Q: What is the starting design, and how does it sit on the target?

The target, an IS110 family transposase or possibly one domain of it: MKYYSGLDVSLKETFISIVDEKGKIVKEEVVASESDAIAKCLLDQDKRYEVIGIESGQLSISMCKELRSFGLPVVCVDARHMAAALDFFRN

The binder, a nanobody: QVQLQESGGGLVQAGGSLRLSCVASGRDFNLDNAVWFRQAPGKERKFVAAIIGKKIIYAESVKGRFTISRDNAKNTVHLQMNSLKPEDTAVYYCHSYHWQLDALYWGKGTQVTVSS

Co-folded model of the target and the binder:
Amino acid sequence: MKYYSGLDVSLKETFISIVDEKGKIVKEEVVASESDAIAKCLLDQDKRYEVIGIESGQLSISMCKELRSFGLPVVCVDARHMAAALDFFRN
Amino acid sequence: QVQLQESGGGLVQAGGSLRLSCVASGRDFNLDNAVWFRQAPGKERKFVAAIIGKKIIYAESVKGRFTISRDNAKNTVHLQMNSLKPEDTAVYYCHSYHWQLDALYWGKGTQVTVSS
């Protein structure tokens, strides 16, 4: 079973979405924009993520590295690149 | 050349304690971060505890009973497991990210068995 997650990181809060391979939303949650809070939400699901996309431009670079240190398969993209990549893989 | 080695597993009675260790070896492998996972027979691997710098998180099932810590002088991360329950029986794996190699590493695991 494969899962995917998107992270919309703002200065104070991060919106987390988790979807299954069919696109069904499994979880949506808002947490503090801290790597430990985000990682706990993702790790508590006990799911294998195929990829986790992070949207926050320049502010997401250190967040991406910290989340990877938690063992999460995070890739750092801005919103424009993420949307185009998702459209490409869907089609 | 680069590897993680777990130790400290064994058989213990319920209510007892064990201390697991994860030691990193190899060029430029500073154990700045570690995640413990566990896997019971026939079950999926589950998150237990993580330490990244000063940030620590625990799975709810172990919070208050397990303590993760880092000994920088020995390049070692520890998992102190107290008040052990039969449900804690599993192979425990250490997992860490190597900043210089940009790679994730797993240990071979150490068996913990908690008898009732």

A: Nothing here is measured: structures and outcomes alike are computed. Numbering is sequential along each chain. The binder's V35, A50, I52 and I57 gather around target F70, while its CDR3 lies along target K65, R68 and S69. Binder K55 and E60 form salt bridges, and framework F47 rests on target L43.

Q: Is the K55Y variant predicted to bind less well than the starting design?

A: Yes, far weaker binding is predicted, with no reliable pose. Binder K55, in CDR2, pairs with target E34 and E66, hydrogen-bonds to S35 and touches D36. Tyrosine probably suits this acidic patch poorly because it lacks the positive charge.

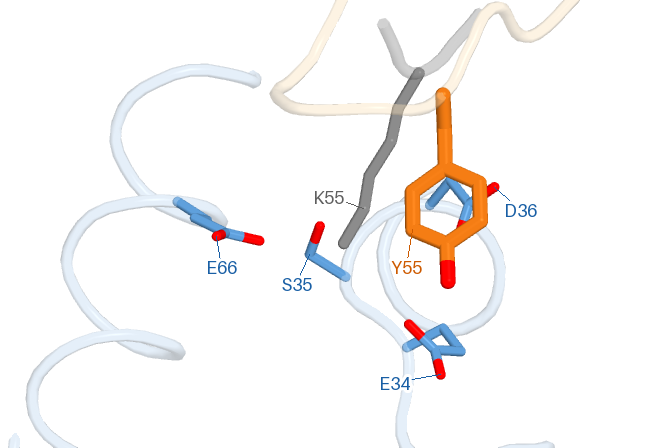
K55Y overlaid on the earlier pose, with the old side chain gray, the new one orange, and target E34, S35, D36 and E66 blue. Throughout, dashed lines are the polar contacts of just the one model drawn; the text goes by what most predictions agree on, which may be fewer bonds.

Q: With V35I, does the binder become less sticky?

A: Yes, much less in the prediction, and its placement becomes uncertain. Binder V35, in CDR1, lies against target F70. Isoleucine is also hydrophobic, so its extra carbon may simply not fit.

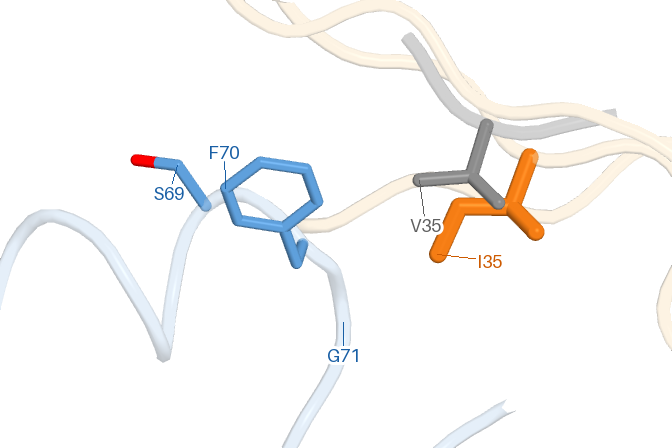
V35I beside target S69, F70 and G71.

Q: Does V35E+K55N+H95N make it stickier?

A: No, it is modelled as far less sticky, with no dependable pose. The variant puts a charge beside target F70, removes the lysine from the acidic patch and alters a CDR3 residue grazing target G71. Their effects cannot be separated.

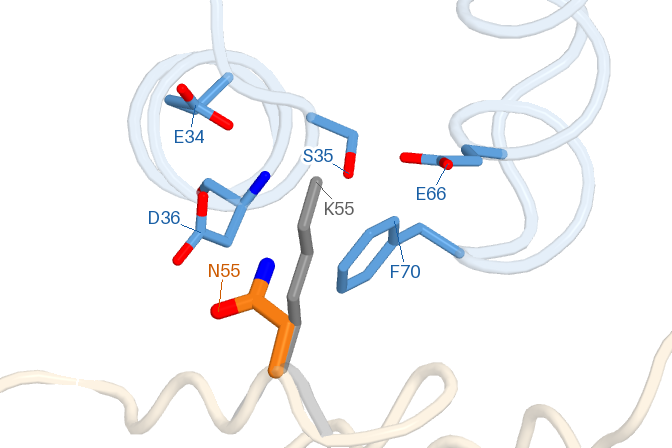
K55N overlaid on the earlier pose, near target E34, S35, D36, E66 and F70.

Q: Is weaker binding predicted for V35N?

A: No, comparable binding is predicted. Asparagine keeps the contact with target F70 and adds a hydrogen bond to the S69 backbone, while binder Y97 reaches target K65. The new bond may offset the cost of burying a polar group. The starting design remains the parent sequence.

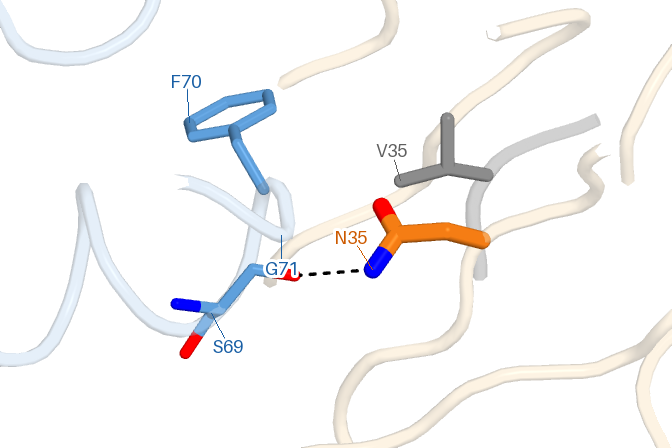
V35N with target S69, F70 and G71.

Q: Is the binder less sticky with I57P?

A: Yes, it is predicted to be much less sticky, and no clear pose emerges. Binder I57, in CDR2, spans target D36, A39, K40 and F70. Proline has less reach and may distort the backbone next to binder Y58, which hydrogen-bonds to target K40.

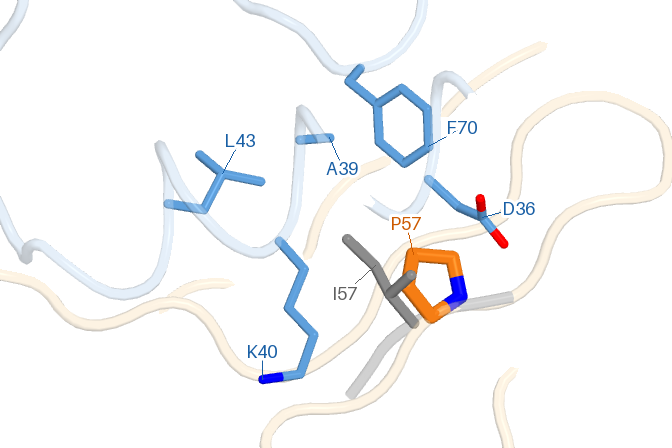
I57P facing target D36, A39, K40, L43 and F70.

Q: Does F29S make it stickier?

A: Yes, stickier by prediction, and this becomes the parent sequence. Neither residue at this CDR1 position touches the target steadily, but binder Y97 gains contact with target K65 and a hydrogen bond to R68. The effect seems indirect, perhaps through how the loops settle.

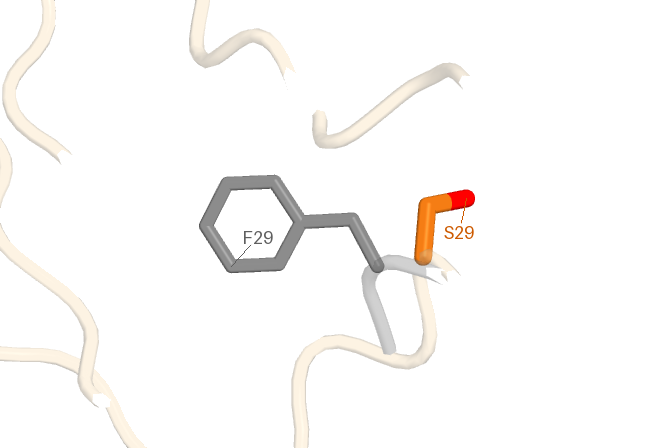
F29S, with no target residue close enough to draw.

Q: Would H95D be expected to bind less well than this parent sequence?

A: Yes, weaker binding is expected. Binder H95 brushes target R68 and G71, whereas aspartate makes no steady contact, and binder Y97 loses target K65. The shorter side chain may be unable to use the nearby positive charge.

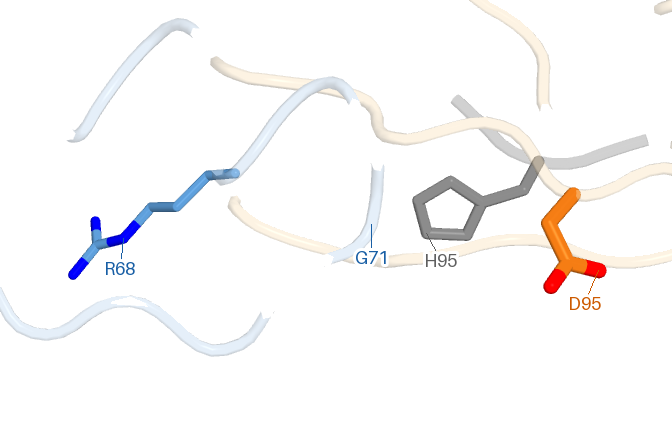
H95D near target R68 and G71.

Q: Does stickiness fall with N33P+K55Y+I57V?

A: Yes, steeply in the model, leaving no trustworthy pose. Binder N33 touches target S69 from CDR1, and valine shortens the side chain spanning target D36, A39, K40 and F70. K55Y is already very costly alone, so the other two changes cannot be judged.

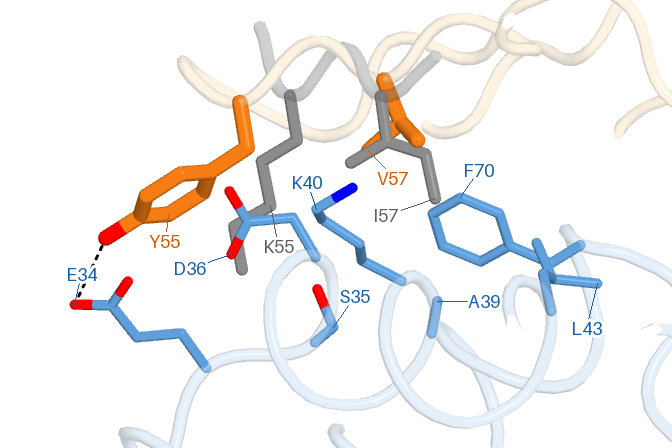
K55Y and I57V with target E34, S35, D36, A39, K40, L43 and F70.

Q: Does Y97L make the binder stickier?

A: No, it is computed to be far less sticky, without a convincing pose. Binder Y97, in CDR3, lies across target K65, R68 and S69 and hydrogen-bonds to R68. Leucine lacks both the broad ring and the hydroxyl, and either could matter.

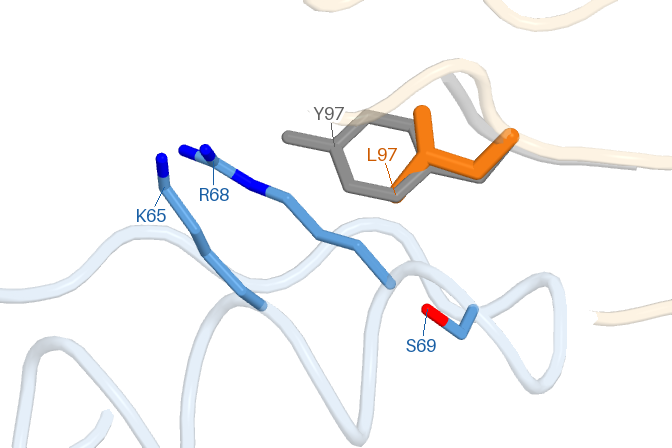
Y97L overlaid on the earlier pose, beside target K65, R68 and S69.

Q: Is the L104F variant predicted to bind less well?

A: No, better binding is predicted, and the change joins F29S in the parent sequence. Leucine at this CDR3 position makes no lasting contact, but phenylalanine reaches target R68. Aromatic rings often sit well against arginine, which plausibly explains the gain.

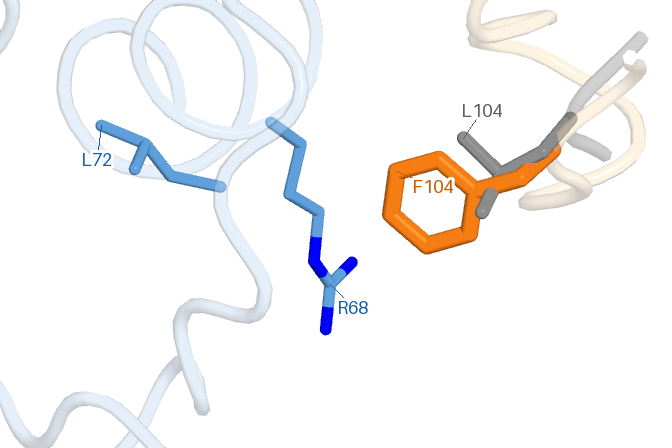
L104F with target R68 and L72.

Q: With N33Y, does the binder become less sticky?

A: Yes, far less by prediction, and its position is unresolved. The small binder N33 already meets target S69, so a tyrosine ring probably crowds that spot.

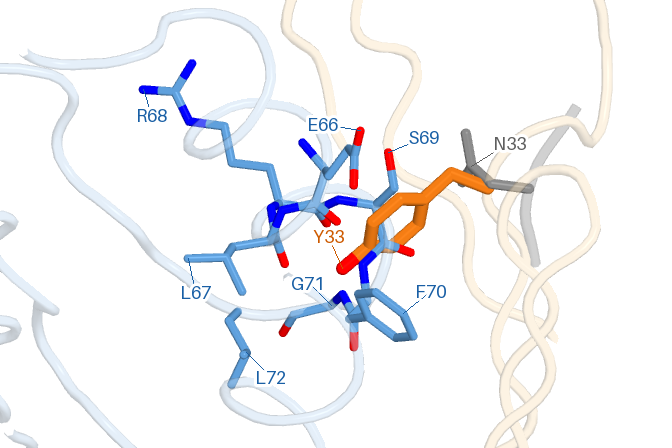
N33Y overlaid on the earlier pose, with target residues E66 through L72.

Q: Does Y97H make it stickier?

A: No, it is modelled as much less sticky. Histidine still touches target R68 and S69 and hydrogen-bonds to the R68 backbone, but misses K65. Binder W99 loses its hydrogen bonds to target K65 and S69 and its contact with E66, though binder F47 gains a backbone bond to target D46. Like leucine, this smaller side chain may support CDR3 less well than tyrosine.

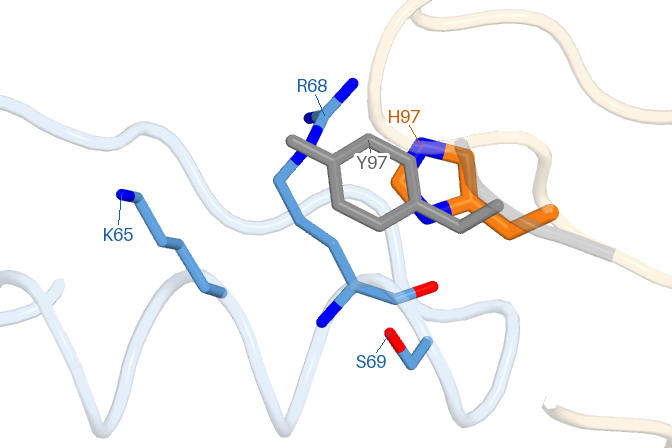
Y97H against target K65, R68 and S69.

Q: Would D32K+I52A+W99E be expected to bind less well?

A: No, stronger binding is expected, and all three changes enter the parent sequence. Binder position 32, in CDR1, has no steady contact either way, and A52, in CDR2, still touches target S69 and F70. Binder E99 gives up the tryptophan's contacts with target K65, E66 and S69, while Y97 loses K65 and its hydrogen bond to R68.

In exchange, binder F37 meets target L43, F47 forms a backbone bond to D46, and F104 reaches G71. The binder may be settling more closely on its framework side, but no single change can take the credit.

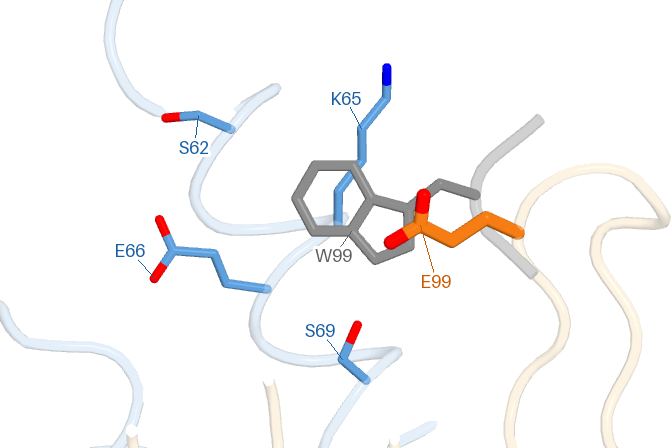
W99E near target S62, K65, E66 and S69.

Q: Is the binder less sticky with I51P+Y97H+F104Y?

A: Yes, a large drop is predicted, with no credible pose. Proline replaces a CDR2 residue that grazes target S69, and tyrosine adds a hydroxyl to the ring lying on target R68 and G71. Y97H is costly alone in an earlier parent sequence, so it could account for the drop.

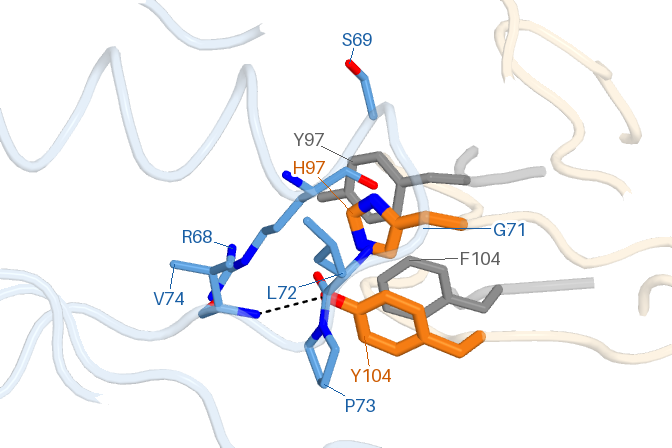
F104Y and Y97H with target R68, S69, G71, L72, P73 and V74.

Q: Does V35P+I51F+Y97K make it stickier?

A: No, it is computed to be far less sticky, and the pose shifts. Binder P35 keeps target F70, F51 only brushes it, and K97 merely skims K65 and S69, perhaps repelled by the target's positive charges.

Binder N33 gains contact with target F70 and a hydrogen bond to S69, and F37 moves from target L43 to G71. However, the bond from binder F47 to target D46 disappears, as does the contact of A52 with S69. No one change is isolated.

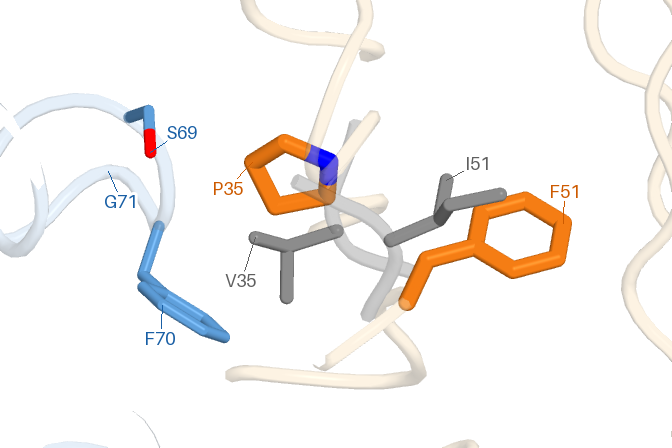
V35P and I51F around target S69, F70 and G71.

Q: Is weaker binding expected from F104I?

A: Yes, weaker binding is predicted. Isoleucine keeps target G71 but loses R68. Leucine also lacks that contact, which suggests that the ring matters more than hydrophobicity alone.

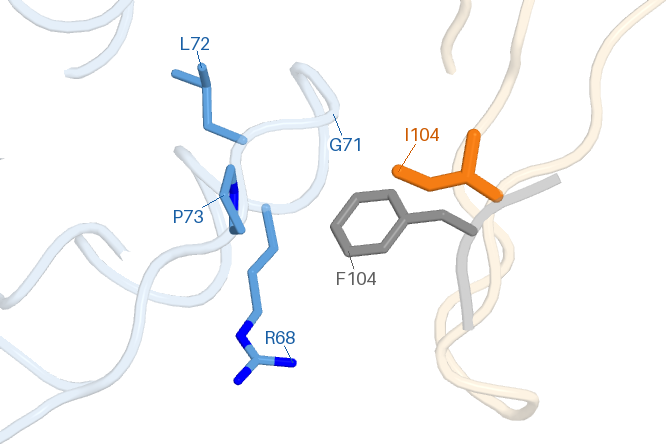
F104I beside target R68, G71, L72 and P73.

Q: Which design comes out best overall?

A: The one carrying F29S+D32K+I52A+W99E+L104F, which has a confidently modelled interface and is predicted to bind far better than the start.

Its sequence: QVQLQESGGGLVQAGGSLRLSCVASGRDSNLKNAVWFRQAPGKERKFVAAIAGKKIIYAESVKGRFTISRDNAKNTVHLQMNSLKPEDTAVYYCHSYHEQLDAFYWGKGTQVTVSS

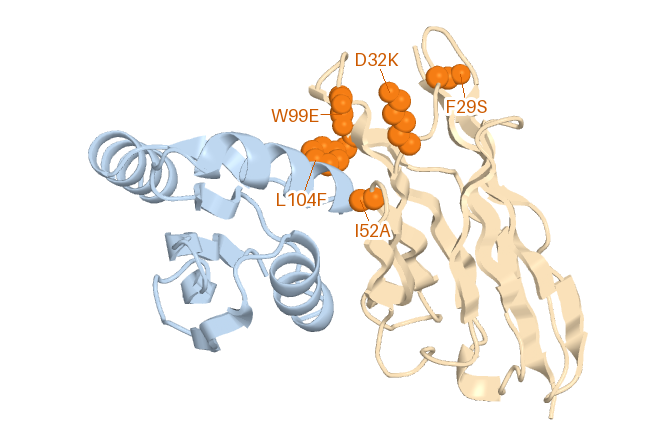
The final complex, with the target pale blue, the binder pale orange and side chains that differ from the start as orange spheres.

Q: What does this target want from a binder?

A: The predictions favor compact side chains around target S69 and F70: asparagine at binder position 33, valine or asparagine at 35, and alanines at 50 and 52, with I57 reaching across to target K40. They favor lysine at binder position 55 for target E34 and E66, and aromatic rings at 97 and 104 against target R68. The framework completes the interface, with binder F37 and F47 on target L43, K46 paired with D46, and E60 with K40.

They argue against added bulk at binder positions 33 and 35, losing the charge at 55, proline at 57, aspartate at 95, and replacing Y97 or F104 with smaller side chains. Positions without direct contacts also deserve attention, since the predictions favor serine over phenylalanine at 29.